How can a few protein loops grip a surface where broad tyrosine and tryptophan rings lie among charged and polar groups? Covering the rings takes a close match in shape, while any polar group shut away from water needs a new partner. That is the problem a nanobody (VHH) faces on this target, an SH3 domain-containing protein.

Target sequence, which may be one domain of the protein: MKYIVIQSHVSNYPNPISLEKGDTVLIGNKYVGPENWNNWVYCYEERNNREGWVPEQIIHSKSKSVGFIIERYTAKELNVNVGEILVGSKELNGWIWCENVDKEAEGWVPKQNLGIS

Starting nanobody: QVQLVETGGGLVQPGGSLRLSCTASGFSNFVPSSYWVRQAPGKGLEWLSGIRDLIGTTSYARSVKGRFTISRDNAKNTLYLQMNSLQPDDTAVYFCVKVVLRPPRSTIIEYWGQGTQVTVSS

Backbone model:
Amino acid sequence: MKYIVIQSHVSNYPNPISLEKGDTVLIGNKYVGPENWNNWVYCYEERNNREGWVPEQIIHSKSKSVGFIIERYTAKELNVNVGEILVGSKELNGWIWCENVDKEAEGWVPKQNLGIS
Amino acid sequence: QVQLVETGGGLVQPGGSLRLSCTASGFSNFVPSSYWVRQAPGKGLEWLSGIRDLIGTTSYARSVKGRFTISRDNAKNTLYLQMNSLQPDDTAVYFCVKVVLRPPRSTIIEYWGQGTQVTVSS
């Protein structure tokens, strides 16, 4: 679906976690919050020195504290300016995974910052 | 309600030591990162030290490296700053800050304590 940016978005998440199949992670705590978002686990990925929330379903636990990733995942966000045209492909919790084909860039954008084009 | 309470400030002689504590309450989320900042009279905020909760990695500003030590006790939800070899230039209000991330995009939220006064004077 095509979107037009109606409000700029700049990420406040420096160095978001991004994982490939076969990556090894340290396994931390499960998310507990008022949102009732189950199946999120905080992980540390040593090779790129990144950490963040990861869907539990893509982690194959080798032990209580170590696992490996069975599916690609990223928490990467896309910085956008008013008037840019984006192609959205997936929605999660009020964020849309968008591509800016002119800049060859992609990432999560808040749905509320977008209008239908 | 989320609260951070700093304690352990006070008056100390040059060369002395203090240990600051920051006790967290009302947190239901994992807190991946915590840090200390200070603000001297008439100055801006100065970042001092931070700790990453999962891996325990610590970092320090050059102005305090070797004199200050950050640590934590997760069972007590308490962050510490051990301050040694204090000098008059260390006189400031000291704040603890905790960073909370939320799935999936890890929106960053910072919580600040009220601050505790440290005064280094002969």
């Amino acid at each position: 679906m095509k979107y037009i940016v109606i409000q700029s978005h700049v990420s406040n998440y420096p160095n978001p976690i991004s994982l490939e199949k076969g990556d090894t992670v340290l396994i931390g705590n499960k998310y507990v919050g008022p949102e009732n978002w189950n199946n999120w686990v905080y992980c540390y990925e040593e090779r790129n020195n990144r950490e963040g929330w990861v869907p539990e379903q893509i982690i194959h636990s080798k032990s209580k504290s170590v696992g490996f990733i069975i599916e690609r995942y990223t928490a990467k966000e896309l910085n956008v300016n008013v008037g840019e045209i984006l192609v959205g492909s997936k929605e999660l919790n009020g964020w849309i995974w968008c591509e800016n084909v002119d800049k060859e860039a992609e990432g999560w954008v808040p749905k509320q910052n977008l209008g239908i084009s | 309600q989320v609260q951070l309470v700093e304690t352990g400030g006070g008056l100390v002689q040059p060369g002395g030591s203090l240990r600051l504590s920051c006790t967290a309450s009302g947190f239901s989320n994992f807190v991946p990162s915590s840090y200390w900042v200070r603000q001297a009279p008439g100055k801006g905020l100065e970042w001092l030290s931070g700790i990453r909760d999962l891996i325990g990695t610590t970092s320090y500003a050059r102005s305090v490296k070797g004199r200050f030590t950050i640590s934590r006790d997760n069972a007590k939800n308490t962050l510490y700053l051990q301050m040694n070899s204090l000098q008059p230039d260390d006189t400031a209000v000291y704040f603890c800050v905790k960073v909370v991330l939320r799935p999936p995009r890890s929106t960053i939220i910072e919580y600040w304590g009220q601050g505790t006064q440290v005064t280094v004077s002969s």

None of these binders has been made or assayed, so all structures and outcomes are predictions. Residues are numbered sequentially along each chain, without an antibody numbering scheme, and CDR1, CDR2 and CDR3 are the nanobody's binding loops. Every mutation is in the binder and is made on the baseline, the best design so far.

## Trial 1: L101D/R105A

The starting nanobody has no reliable placement on the target, so its L101 and R105 have no contacts to describe. What does L101D/R105A in CDR3 do?

Predicted binding is greatly improved, and both mutations enter the baseline. Binder D101 hydrogen-bonds to target Y13 and makes a backbone hydrogen bond with target W53. Binder A105 rests against target Y13 while its backbone bonds to target S11 and E77. A smaller residue at 105 may let the loop approach closely, but the credit cannot be divided between the mutations.

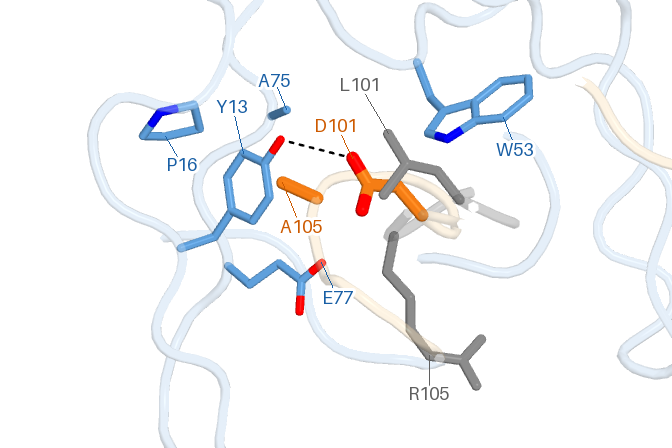
L101D/R105A near target Y13, W53 and E77, with the old binder laid onto the new pose, old side chains in gray, new ones in orange and target residues in blue. Only one of the repeated predictions is pictured each time, with dashes for its possible hydrogen bonds; a bond that most other predictions lack is treated as absent in the text.

## Trial 2: I55Y/R102F

Binder I55 in CDR2 touches target Y44. In CDR3, R102 lies against target Y31, W37 and W95 and forms a salt bridge with target E77. How does I55Y/R102F fare?

The pair is expected to reduce affinity. Binder Y55 meets target L26 instead, and F102 keeps only target Y31. Losing arginine's charge pairing and tryptophan contacts is a plausible cause, though I55Y may contribute.

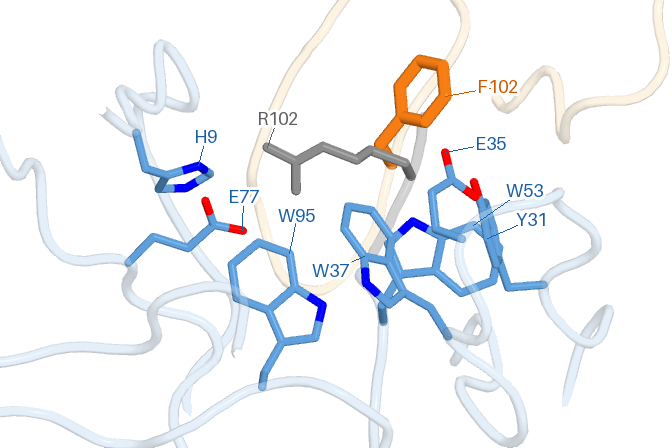
R102F among target Y31, W37, E77 and W95.

## Trial 3: P104M

In CDR3, P104 nestles among target W40, A75, E77, W95 and W108. What happens when P104M puts a flexible, nonpolar chain there?

The mutant is predicted to bind far worse, and it has no dependable position on the target. Proline both restricts the backbone and fits neatly against aromatic rings, and methionine probably replaces neither function.

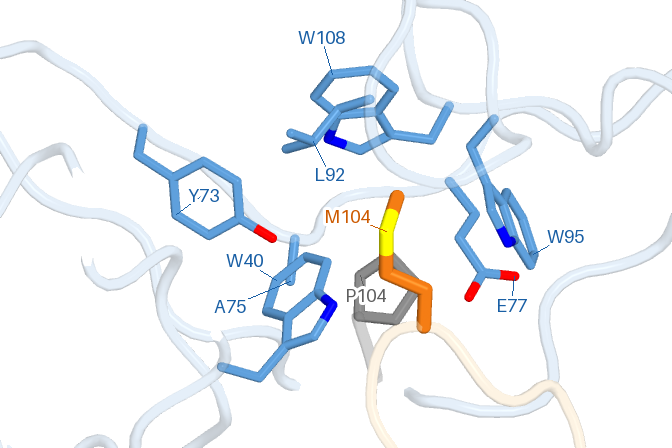
P104M beside target W40, W95 and W108.

## Trial 4: R52Y

Binder R52 in CDR2 lies against target E51 and forms a salt bridge with it. What follows from R52Y?

Predicted binding is reduced. Binder Y52 finds no lasting partner, the nanobody shifts, and CDR1 loses contacts from N29 to target V32 and from F30 to target Y42. The charge pair may help hold the whole binder in position.

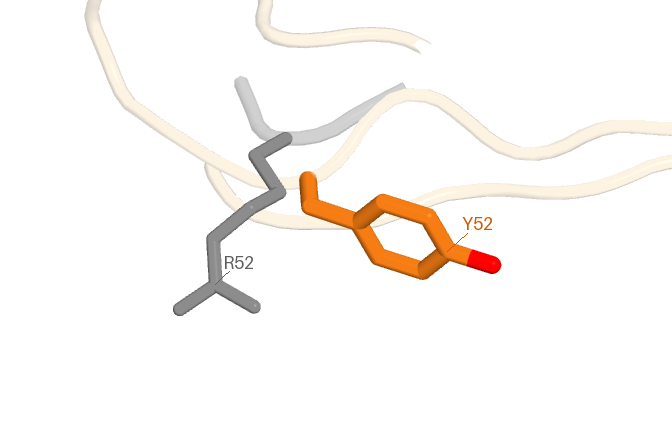
R52Y, with the old binder laid onto the new pose and no target residue near enough to draw.

## Trial 5: A105G

Binder A105 touches target Y13 and uses its backbone to hydrogen-bond with target S11 and E77. What is the effect of removing its methyl group with A105G?

Predicted binding is essentially unchanged, and the baseline keeps alanine. Glycine gives up the target Y13 contact but retains the hydrogen bonds and adds one to the backbone of target A75. The gain may offset the loss.

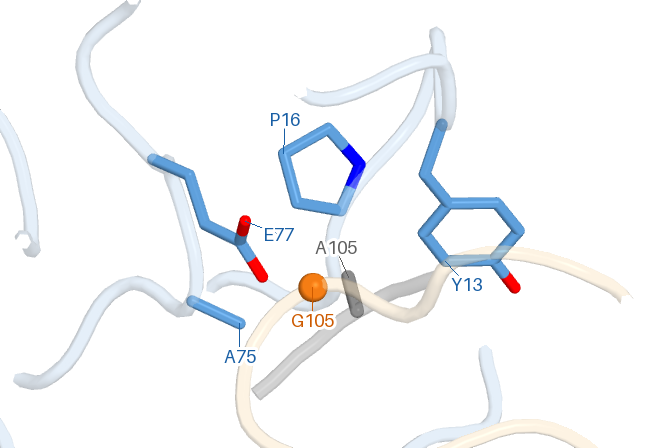
A105G near target Y13, A75 and E77.

## Trial 6: P104L

How does P104L, which brings a branched side chain, compare with the proline that sits among target W40, W95 and W108?

It is predicted to be very harmful, leaving no well-defined complex. Since leucine and methionine fare alike, hydrophobicity alone seems insufficient here. Proline's compact shape or backbone constraint probably matters.

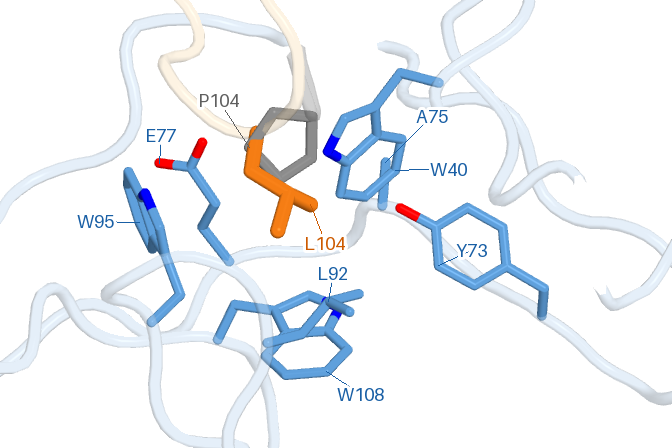
P104L beside target W40, W95 and W108.

## Trial 7: N29L/A105R

Binder N29 in CDR1 touches target V32 and hydrogen-bonds to its backbone, while A105 contacts target S11, Y13 and E77. What comes of N29L/A105R?

This combination is expected to reduce affinity sharply, and the binder can no longer be placed with confidence. The starting design, which also has R105, shares that problem, so arginine may crowd the loop's approach. The effect of N29L cannot be separated out.

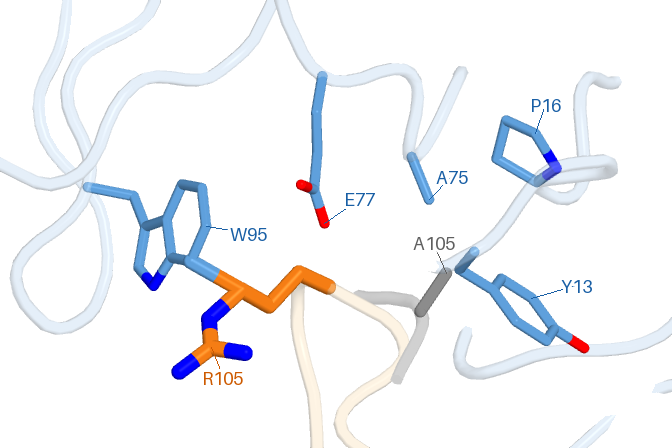
A105R near target Y13, A75, E77 and W95.

## Trial 8: P103L/S106R

In CDR3, P103 sits against target Y31, W40 and W53, whereas S106 only grazes target S11, Y13 and E77. How does the design respond to P103L/S106R?

Predicted binding is greatly reduced, with no trustworthy arrangement of the two proteins. Leucine may disturb the fit against the rings, or arginine may be too bulky. This trial cannot distinguish the two.

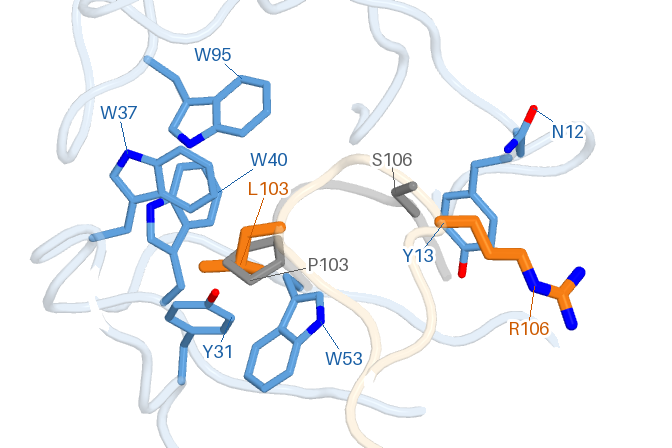
P103L/S106R with target Y13, Y31, W40 and W53.

## Trial 9: F30M/S106T

Binder F30 in CDR1 leans on target N29 and Y42, and binder S106 makes only glancing contacts. What does F30M/S106T bring?

The design is predicted to bind worse. Although T106 gains hydrogen bonds to target E77, M30 merely brushes target W53, and binder N29 lets go of target V32. Looser CDR1 packing may outweigh the new bonds, but neither mutation is tried alone.

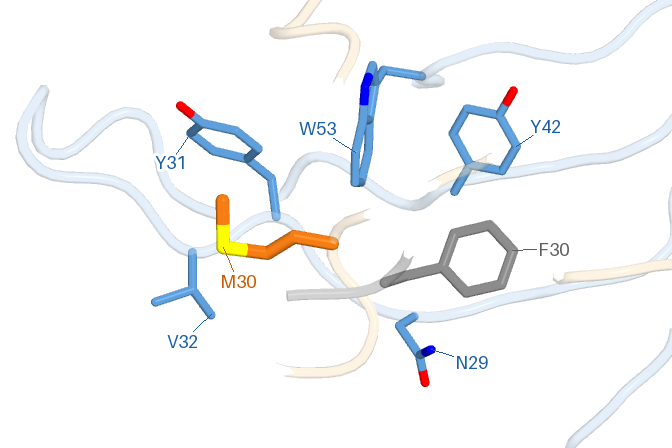
F30M near target N29, V32, Y42 and W53.

## Trial 10: R102L

Binder R102 pairs with target E77 and lies along target Y31, W37 and W95. What if R102L makes this side chain purely hydrocarbon?

The mutation is predicted to be harmful. Like phenylalanine in trial 2, leucine retains only target Y31. This suggests that the site suits a long, positive side chain that can reach the acid while lying against the tryptophans.

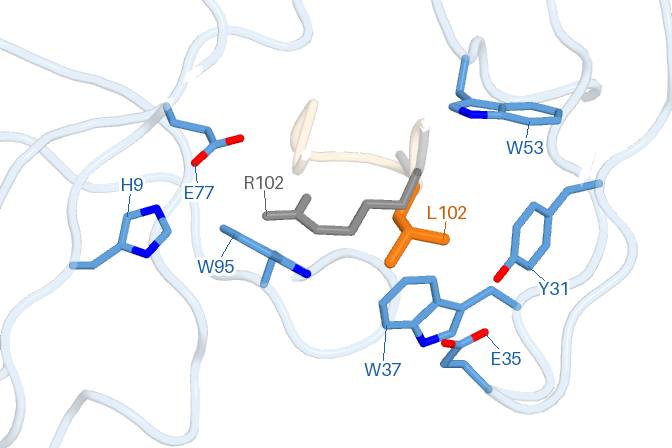
R102L among target Y31, W37, E77 and W95.

## Trial 11: P32F

In CDR1, P32 rests on target Y42. What results when P32F offers that tyrosine an aromatic neighbor?

P32F is expected to reduce affinity greatly, and no clear binding mode remains. Aromatic rings need room to stack, and this one may not have it. Losing proline could also reshape CDR1.

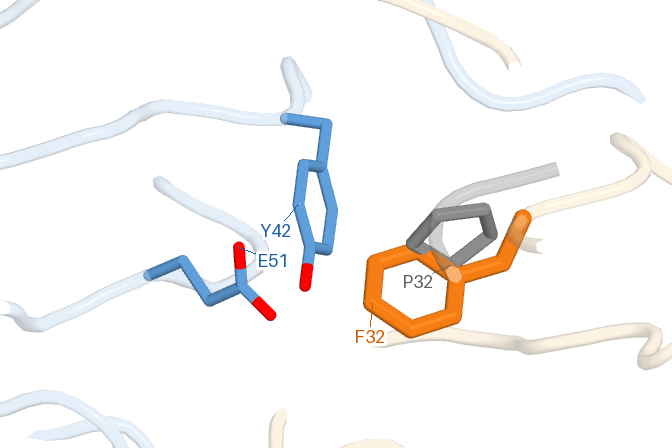
P32F beside target Y42 and E51.

## Trial 12: D53E

Binder D53 in CDR2 has no consistent contact with the target. What is the effect of D53E, which keeps the charge and adds one carbon?

Predicted binding is improved, and E53 joins the baseline. It has no consistent contact either, but binder R52 and D101 gain hydrogen bonds to target N49 and W53, respectively. Binder A105 also reaches target A75, while R52 loses its close packing against target E51. Any benefit appears to be indirect.

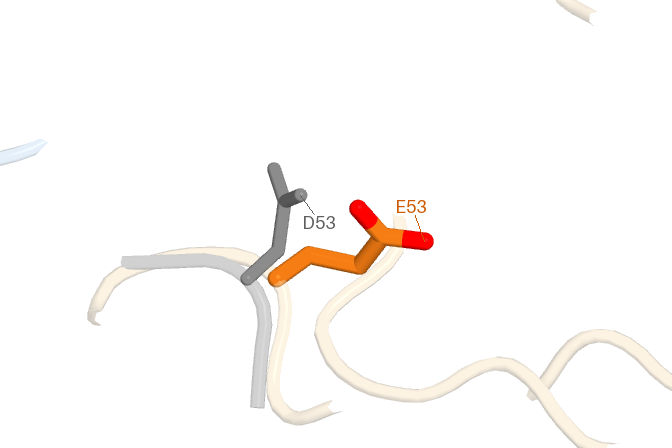
D53E, with no target residue near enough to draw.

## Trial 13: N29M/P103M

Binder N29 now touches target Y31 and V32, bonding to the latter's backbone, and binder P103 meets target Y31, W37, W40 and W53. How does N29M/P103M perform?

It is predicted to bind much worse, and its placement becomes uncertain. As in trial 8, removal of P103 is a suspect, but a second mutation again clouds the reading.

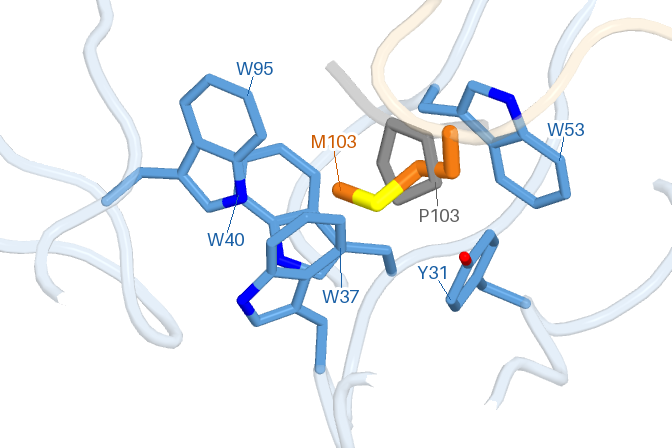
P103M among target Y31, W37, W40 and W53.

## Trial 14: P103L

What does P103L do by itself, replacing the proline that contacts target Y31, W37, W40 and W53?

The single mutation is predicted to be very harmful. Leucine keeps target Y31 and W37 but loses W40 and W53, and binder N29, L54 and R102 also lose contacts. Changes across all three loops suggest that this proline helps seat the entire nanobody. Its loss could be enough to account for trial 8.

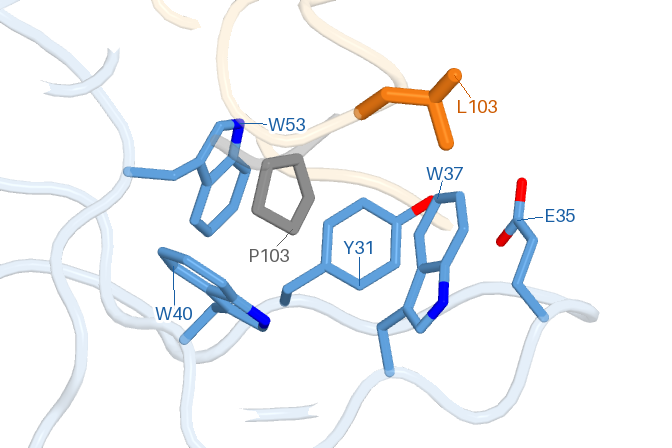
P103L among target Y31, W37, W40 and W53.

## Trial 15: P32W

Binder P32 still lies against target Y42. How does the broad indole ring of P32W fare there?

Predicted binding is severely reduced, and the binder finds no reliable seat. Together with P32F, this suggests that the position has little room or depends on proline's backbone geometry.

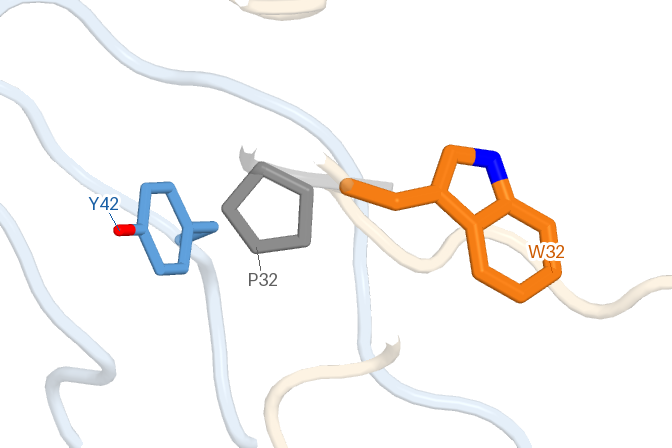
P32W beside target Y42.

## Trial 16: S28T

In CDR1, S28 just skims target V32. What happens when S28T adds a methyl group?

The mutation is expected to enhance affinity and is carried into the baseline. Binder T28 still only skims target V32, while D101 loses a hydrogen bond to target W53 and A105 loses contact with target A75. These contacts do not explain the gain.

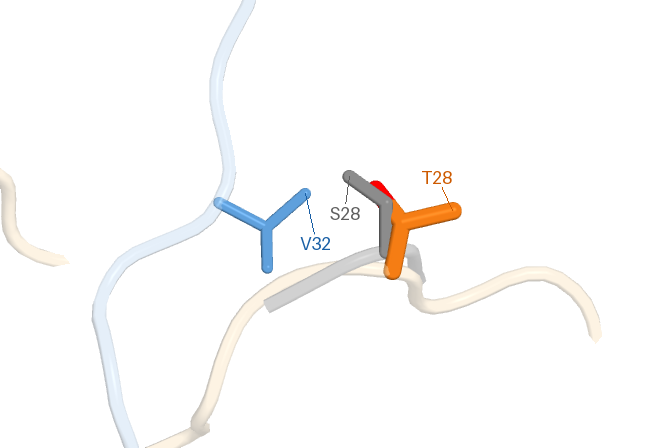
S28T near target V32.

## Trial 17: A105G

Binder A105 continues to touch target Y13 and bond to target S11 and E77. What does A105G do with E53 and T28 in the baseline?

This time the glycine variant is predicted to bind worse, so alanine stays. G105 keeps only the backbone bond to target E77. Unlike in trial 5, it has no bond to target S11 or A75, which may leave the loss of the methyl group uncompensated. A mutation that looks harmless in one background can carry a cost in another.

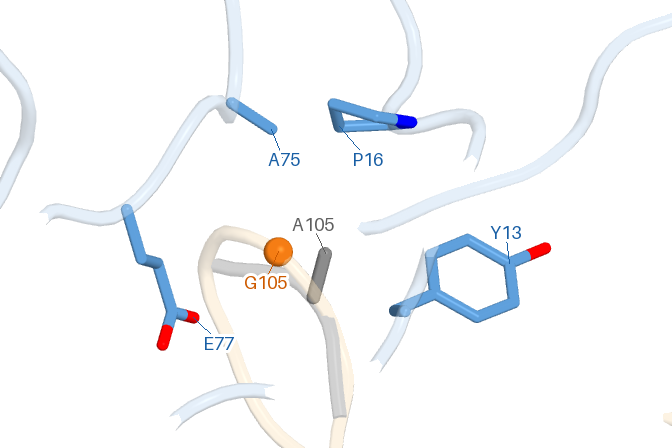
A105G near target Y13, A75 and E77.

## What the predictions favor

The best design overall comes from trial 16. It carries S28T/D53E/L101D/R105A and is predicted to bind far better than the start, with a confidently modelled interface.

Final nanobody: QVQLVETGGGLVQPGGSLRLSCTASGFTNFVPSSYWVRQAPGKGLEWLSGIRELIGTTSYARSVKGRFTISRDNAKNTLYLQMNSLQPDDTAVYFCVKVVDRPPASTIIEYWGQGTQVTVSS

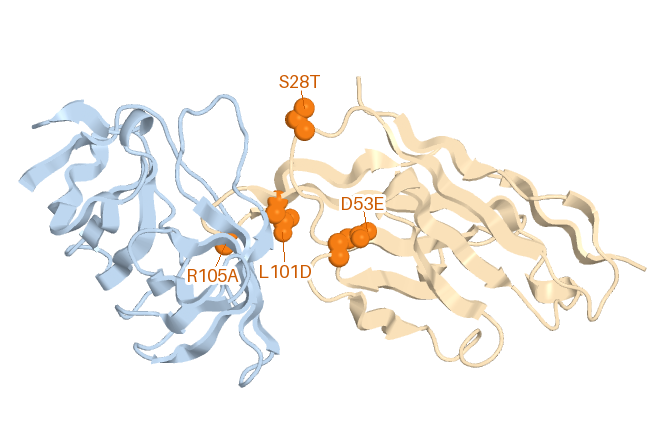
The whole final complex, with the target in pale blue, the binder in pale orange and the side chains of S28T/D53E/L101D/R105A as orange spheres.

The predictions favor a CDR3 that presents two prolines to the target's aromatic rings: P103 against Y31, W40 and W53, and P104 against W40, W95 and W108. Beside them, binder position 102 does best as arginine, pairing with target E77. Position 105 does best as alanine, touching target Y13 while its backbone bonds to target S11 and E77.

The other loops extend the interface. In CDR1, aromatic F30 and compact P32 meet target Y42, and binder N29 touches target Y31 and V32. In CDR2, positive R52 engages target N49 and E51, while nonpolar L54 and I55 cover target Y44. Binder T28 and E53 are favored despite little or no direct contact, whereas D101 is supported only in combination with A105.

The changes to avoid, on these predictions, are swapping either CDR3 proline for a larger aliphatic residue, placing a bulky aromatic at binder position 32, and trading binder R52 or R102 for an uncharged side chain. Rich as this site is in aromatic rings, it appears to reward close fit and paired charges more than added hydrophobic bulk.